Mutating a minibinder against the ADP-ribosylation factor GTPase-activating protein of Tieghemiomyces parasiticus

Target sequence: MEVVGRLQALLREPSNSTCADCDESGPRWASVNLGIFICLRCSGIHRSLGTHLSQVRSVDLDRWEEVHVDTMQRVGNERARVYWSRTGRHLLAANPHDDR

Starting binder: MNKERLKKAIKLAKEKVAELLNGMIELLLEGIYSEEYGIDNRVSKKFSIDVDGVRYIVFLDVVQIDKELGIYVVIIFIFENGKLVYATQYRVN

Here is the predicted structure of the unmutated complex.
């Protein structure tokens, strides 16, 4: 399956249909090292943290390599949320984006 | 948050973006990219805007979509005291 096709299949999974960090539906950004799909606003927050913590890419604007899709497949928003709920280790624990 | 102050900050940030845009596009045309994204189509700048004694930090990215057609996307994030208060992206050509 092509990289683009694999990426689109992952985006169709219900757990990836909402931003991993907030309630925003239809995330079109990703952290390709953390393996999560995130909305534009959360991508900005990740951008401000620096590339040592999060490396953001747009589903629509950026090229994707097989290694990026592999990471998204291994993690995904479901596993990330389970990890955070178990450990209390959420990158955006103070959620500066909670004026929903 | 003071919504009128934020509206003024957004306006001033977009005015600064307009001043910077052509220079950032020139960098992209010369093949000069920001390394932090790991691909050859983006440049980034960071600057501040002061409004009524409040400092806003602005992150600006310009993404080259199609060099031949001159299509670019501008991405703007604005932070007040470390909190994201504005985010947008739009196409220019």
């Amino acid at each position: 399956m092509e990289v683009v096709g694999r990426l689109q299949a992952l985006l169709r999974e219900p757990s990836n249909s909402t931003c991993a960090d907030c309630d925003e539906s239809g995330p079109r950004w990703a952290s390709v090292n953390l393996g999560i799909f995130i909305c534009l606003r959360c991508s900005g927050i990740h951008r401000s943290l620096g590339t040592h913590l999060s490396q953001v890419r747009s589903v629509d604007l950026d090229r994707w390599e097989e290694v990026h899709v592999d990471t998204m497949q291994r993690v995904g928003n479901e596993r990330a949320r389970v990890y955070w709920s178990r450990t209390g280790r959420h990158l955006l624990a103070a959620n500066p984006h909670d004026d929903r | 948050m003071n919504k009128e102050r934020l509206k003024k900050a957004i306006k001033l940030a977009k005015e600064k973006v307009a001043e910077l845009l052509n220079g950032m596009i020139e960098l992209l045309l010369e093949g000069i990219y920001s390394e932090e994204y790991g691909i050859d189509n983006r440049v980034s700048k960071k600057f501040s805007i002061d409004v009524d004694g409040v400092r806003y930090i602005v992150f600006l990215d310009v993404v080259q979509i199609d060099k031949e057609l001159g299509i670019y996307v501008v991405i703007i994030f604005i932070f007040e005291n470390g909190k994201l208060v504005y985010a947008t992206q739009y196409r220019v050509n």

All structures and effects described here are computed predictions, and none has been checked by experiment.

1. The first round combined E36G, R42W and L84M in the starting binder. E36 had grazed target T51, R42 had formed a salt bridge with target D62, and L84 had rested on target R41 and I45, with a backbone hydrogen bond to R41. Predicted affinity decreased sharply, and no reliable binding pose emerged. Losing the salt bridge was a plausible cause, though the three mutations could not be separated. The starting binder remained the reference, meaning the best design so far.

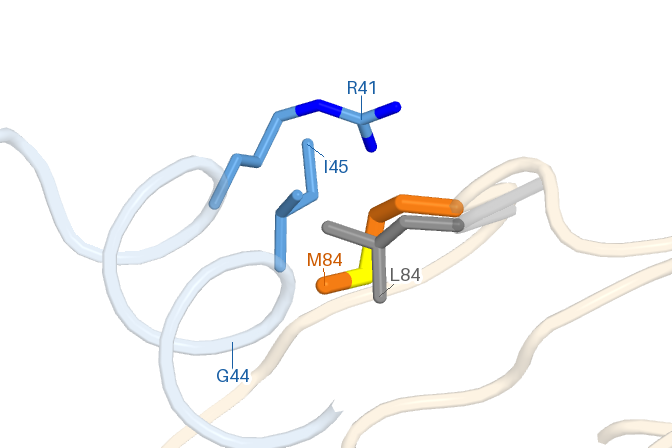
Binder mutation L84M near target R41, G44 and I45, with the old side chain gray, the new one orange and target residues blue. The close-ups each come from a single predicted structure, whose polar contacts are dashed; the description keeps to bonds found in a majority of the models.

2. V73D and I75V changed neighbors on the binder's third strand. Both old residues had touched target L61, and I75 had also reached target W29. The result was a large predicted loss. V75 kept only the W29 contact, D73 put a carboxylate against L61, and binder R42 ended up near the like-charged target R47. A charge beside a leucine, with less hydrocarbon around it, probably suited this nonpolar patch poorly.

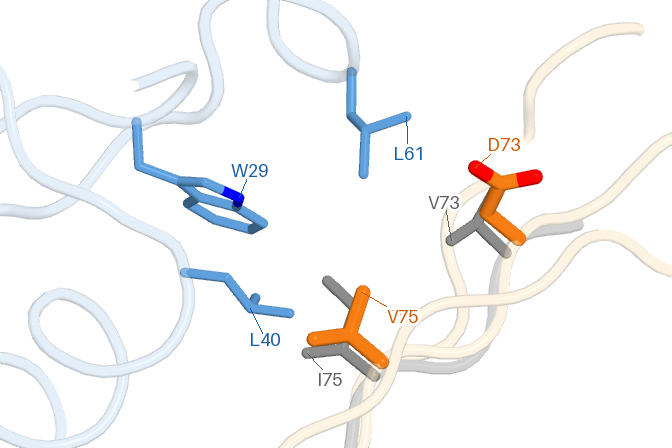
Binder mutations I75V and V73D beside target W29, L40 and L61.

3. Next came Y33N, V73T and F77D. Binder Y33 had made no lasting contact, V73 had leaned on target L61, and F77 had covered target L40 and G44. Predicted affinity fell steeply, leaving no dependable pose. Glycine leaves room on a helix surface that a ring can fill, so a short, charged aspartate over G44 was the likeliest culprit.

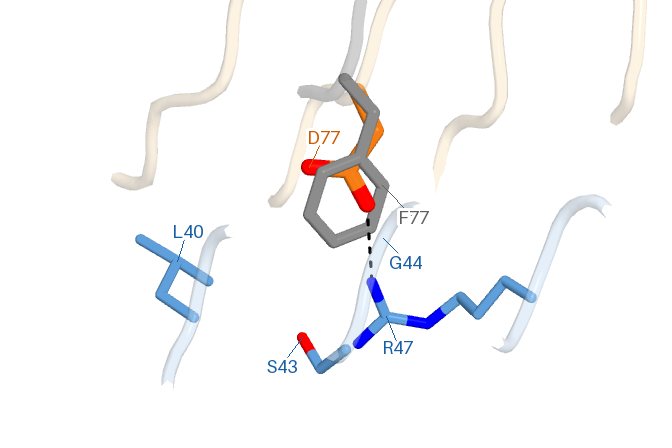
Binder mutation F77D with target L40, S43, G44 and R47.

4. N41Y was paired with T88V. Binder N41, in a loop, had only brushed target L61 and D62, as T88 had target L40. Predicted affinity increased, and this variant became the reference. Y41 lay against target D62 and R63, hydrogen bonding to D62 and to the R63 backbone, while V88 stayed marginal. Binder F77 also picked up target R47, although binder I39 lost D62. The tyrosine's longer reach seemed the better explanation, but it was not tested alone.

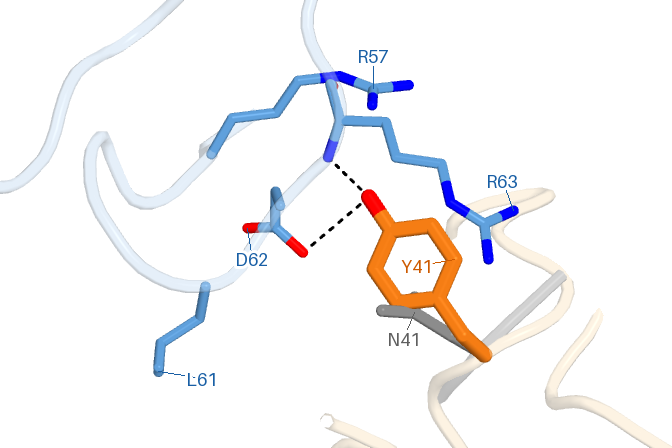
Binder mutation N41Y among target R57, L61, D62 and R63.

5. This round introduced E30K and I39L and reversed the tyrosine with Y41N. Binder E30 had been off the interface, I39 had touched target R57, and Y41 had held target D62 and R63. A predicted gain followed, and all three were carried forward along with V88. L39 contacted both R57 and D62, and the restored N41 now hydrogen bonded to D62 and the target L61 backbone. K30 found no steady partner. Leucine may have seated the loop so that asparagine could do what it had not done at the start.

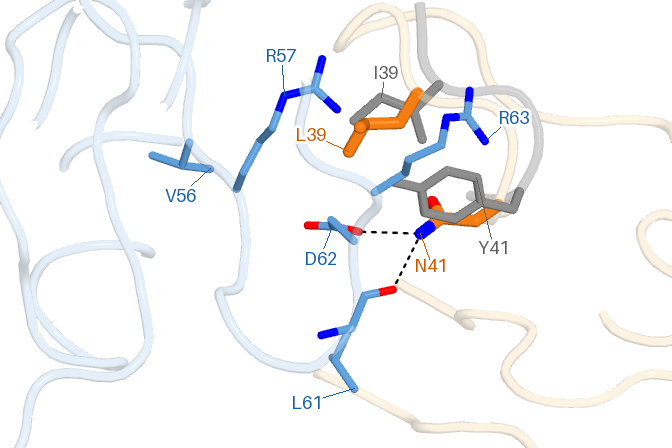
Binder mutations Y41N and I39L with target V56, R57, L61, D62 and R63.

6. Y37T and Q89E were tried together. Binder Y37 had been resting on target T51, while Q89 had hydrogen bonded to target W29 and touched target L40. Predicted affinity rose, making this the new reference. E89 kept both contacts, T37 only skimmed target R47 and T51, and binder F77 regained an R47 contact lost in round 5. Glutamate may accept the tryptophan's hydrogen bond more strongly than glutamine, or the smaller residue 37 may have let R47 settle.

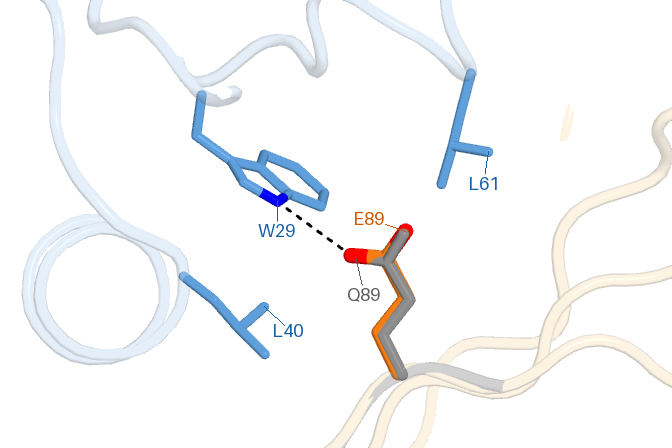
Binder mutation Q89E next to target W29, L40 and L61.

7. F59Y and F77T altered two of the binder's rings. F59 had lain on target R47 and S48, and F77 on target L40, G44 and R47. The predicted loss was severe, and the binder could not be placed with confidence. As in round 3, a small polar residue at 77 probably left the helix uncovered, though the added hydroxyl at 59 may also have hurt.

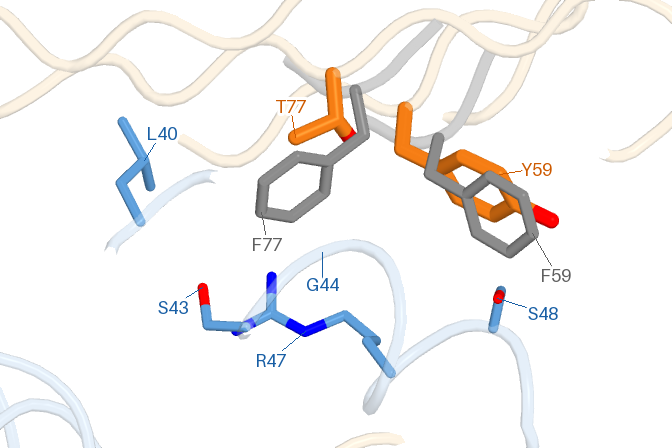
Binder mutations F77T and F59Y with target L40, S43, G44, R47 and S48.

8. The binder loop received G38T and N41H. G38 had made slight contact with target T51, and N41 had hydrogen bonded to target D62 and the L61 backbone. Predicted affinity dropped substantially. T38 gained contact with target Q55 and a backbone hydrogen bond to target R57, but H41 held nothing steadily, and binder L39, I65 and F77 each lost a contact. Replacing the flexible glycine may have reshaped the loop, or histidine may have missed the hydrogen bonds open to asparagine and tyrosine.

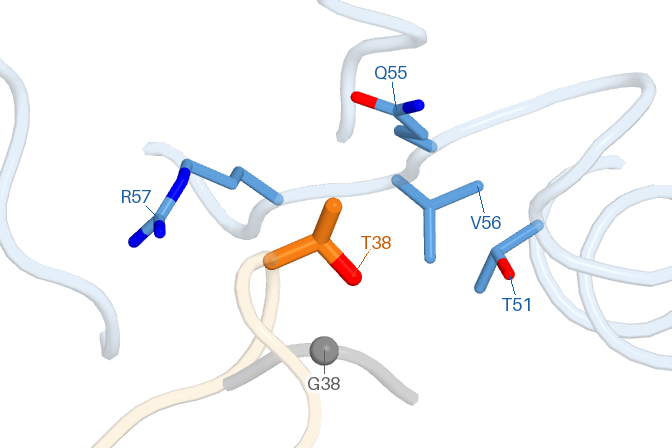
Binder mutation G38T near target T51, Q55, V56 and R57.

9. L39Y, L84K and E89Y went in together. Binder L39 had touched target R57 and D62, L84 had touched target R41 and I45, and E89 had engaged target W29 and L40. This brought a large predicted loss and no trustworthy pose. Lysine would put a positive charge near target R41, and either tyrosine could have crowded its site, so several causes were possible.

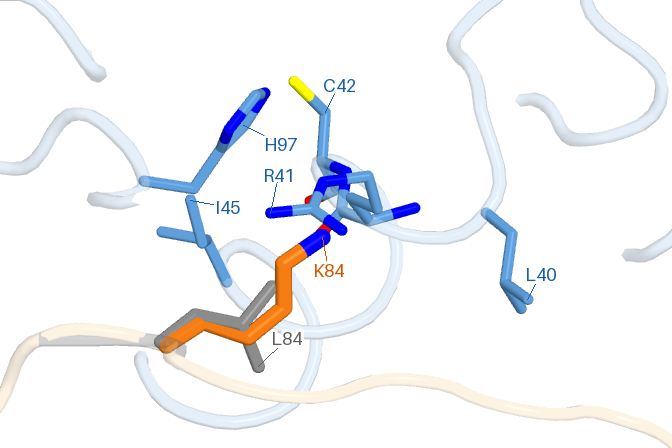
Binder mutation L84K, overlaid on the reference pose, with target L40, R41, C42, I45 and H97.

10. F79M came with G82K. Binder F79 had sat against target I45 and S48, whereas G82 had no regular partner. Predicted affinity was much lower. M79 retained S48 but lost I45, and K82 made no stable contact. That change seemed small for such a loss, so the contacts gave only a partial explanation; removing a glycine may also have strained the turn between strands.

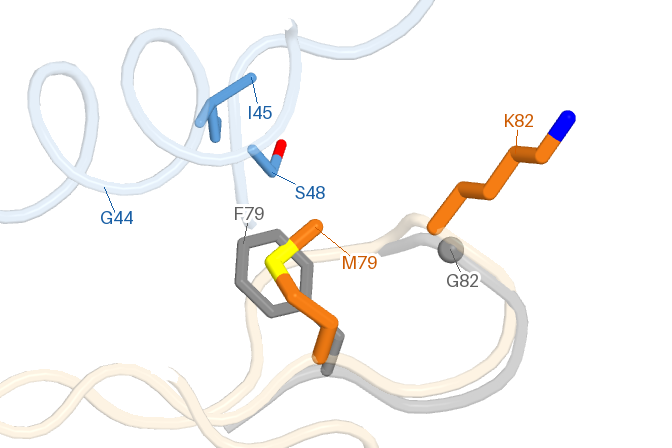
Binder mutations F79M and G82K beside target G44, I45 and S48.

11. S44Y and F79Y placed two tyrosines in the binder's sheet. S44 had hydrogen bonded to target R47, and F79 had covered target I45 and S48. A heavy predicted loss resulted, and the pose shifted. Y44 stacked against R47 and still hydrogen bonded to it, while Y79 traded its packing for a hydrogen bond to the target G44 backbone. The salt bridge that binder E36 made with R47 in the reference disappeared, as did binder N41's bond to target L61. The added bulk probably displaced the binder at a cost the new contacts could not repay.

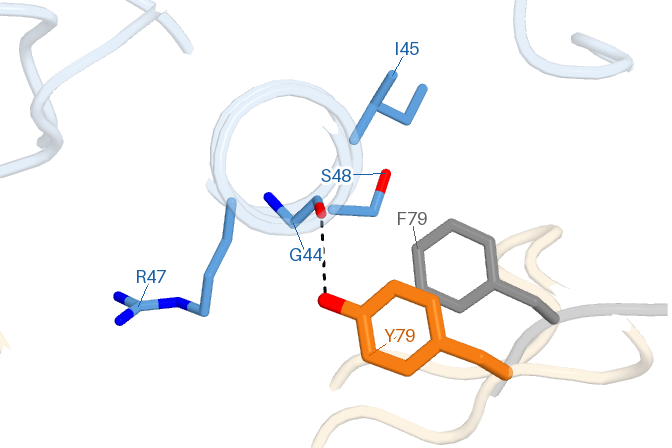
Binder mutation F79Y with target G44, I45, R47 and S48.

12. I65L and I75L swapped isomers on adjacent binder strands. I65 had contacted target L61, and I75 target W29. Predicted affinity was essentially unchanged, and the reference was kept. Each leucine made the same contact as its predecessor, suggesting that size and nonpolar character mattered more here than branching.

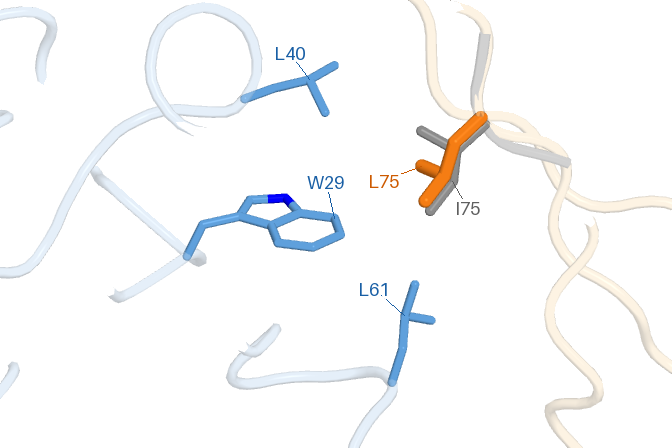
Binder mutation I75L near target W29, L40 and L61.

13. L39F was combined with D61Y. Binder L39 had lain against target R57 and D62, and binder D61 had formed a salt bridge with target R47. Predicted affinity decreased greatly, with no convincing pose. Tyrosine could not replace the charge pairing with R47. A ring at 39 had also accompanied the loss in round 9, so crowding there was another candidate.

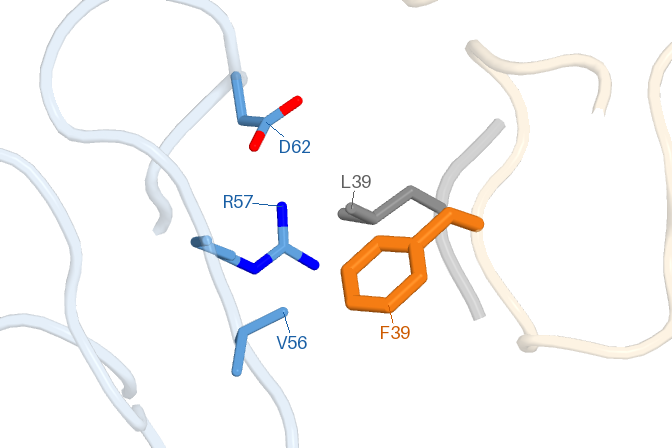
Binder mutation L39F, superimposed on the reference pose, with target V56, R57 and D62.

14. V63I and I65Y enlarged two binder residues facing target L61, which V63 had only just reached and I65 had packed against. There was a predicted loss, though a milder one than in round 13. Both new side chains contacted L61, so the contacts did not explain the decrease. Together they may have been too bulky for the site.

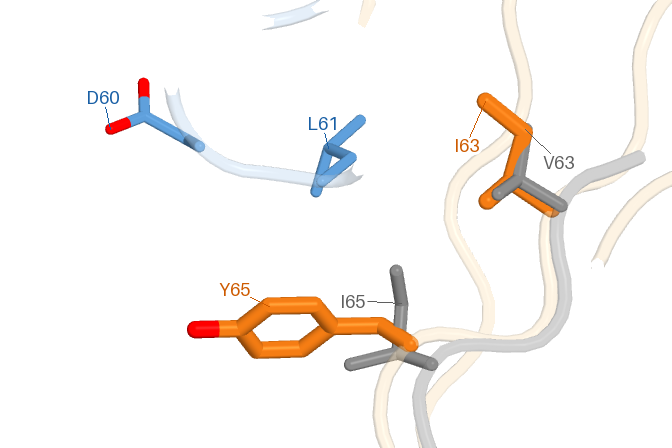
Binder mutations I65Y and V63I beside target D60 and L61.

15. N41L and F77L put leucine at two binder positions. N41 had hydrogen bonded to target L61 and D62, and F77 had spanned target L40, G44 and R47. Predicted affinity fell a long way, and no credible pose remained. A leucine side chain cannot make those hydrogen bonds, and at 77 it probably covered less of the helix than the ring, despite being nonpolar.

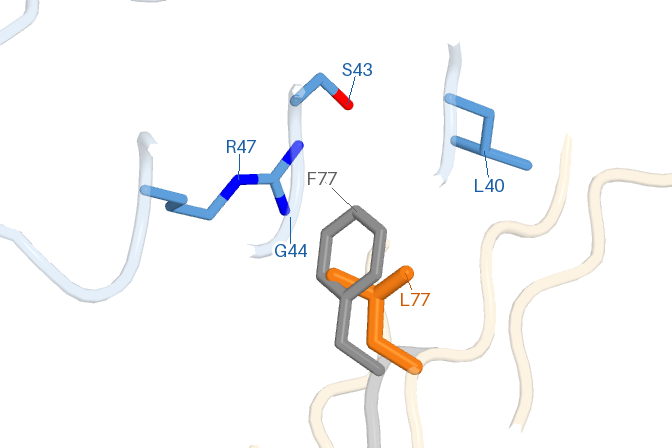
Binder mutation F77L with target L40, S43, G44 and R47.

16. R42N was tested with F59L. Binder R42 had paired with target D62, and F59 had pressed on target R47 and S48. The predicted loss was large. N42 made no persistent contact, L59 hardly reached R47, and binder E36 lost its salt bridge to R47. Binder D40 gained a salt bridge with target R57 and a backbone bond to D62, apparently too little to offset the missing charge and ring.

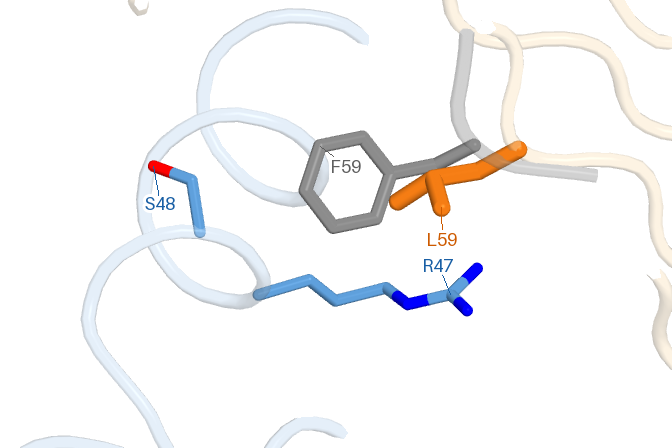
Binder mutation F59L next to target R47 and S48.

17. V73Y and A87I enlarged two small binder residues. V73 had touched target L61, and A87 had sat against target L40 and R41. Predicted affinity declined steeply, and the pose became uncertain. Both sites may have been too tight for larger side chains, which would hold the sheet away from the target.

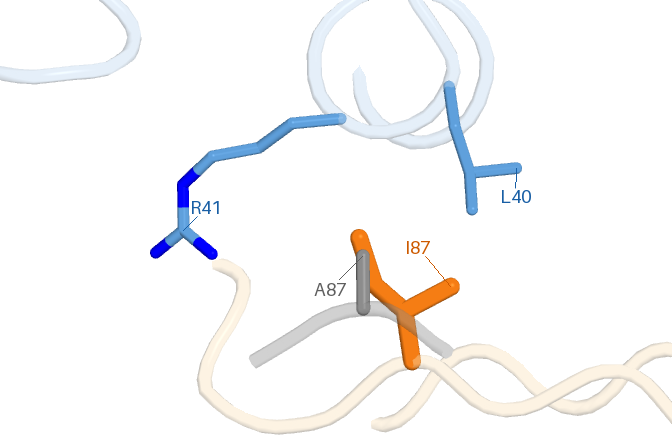
Binder mutation A87I with target L40 and R41.

The best design overall came from round 6. It carried E30K, Y37T, I39L, T88V and Q89E, and had a confidently modelled interface and a large predicted gain over the start.

Final binder: MNKERLKKAIKLAKEKVAELLNGMIELLLKGIYSEETGLDNRVSKKFSIDVDGVRYIVFLDVVQIDKELGIYVVIIFIFENGKLVYAVEYRVN

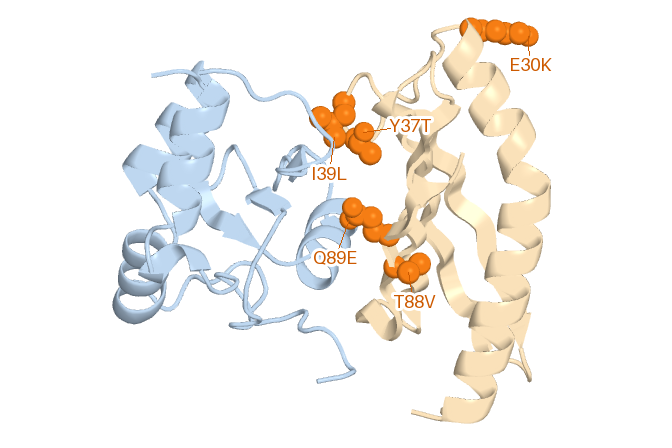
The final complex, with the target pale blue, the binder pale orange and side chains that differ from the start as orange spheres.

The predictions favored a largely nonpolar binder sheet laid across the target helix that runs from L40 to S48. That meant phenylalanine at binder positions 59, 77 and 79, leucine at 84 and a small alanine at 87. Around target W29 and L61, they favored moderate aliphatic side chains: valine at binder 73, and isoleucine or leucine at 65 and 75.

Polar partners completed the preferred interface. Target R47 was met by binder E36, D61 and S44, and target W29 by binder E89. Target D62 was met by binder R42 and a hydrogen-bonding residue at 41, best modelled as asparagine with leucine at 39.

Since every round changed several residues, these preferences are inferences. The predictions argued against replacing the three phenylalanines, removing the salt bridges to target R47 and D62, putting charge at binder 73 or 84, and adding bulk at binder 39, 44, 65, 73 or 87.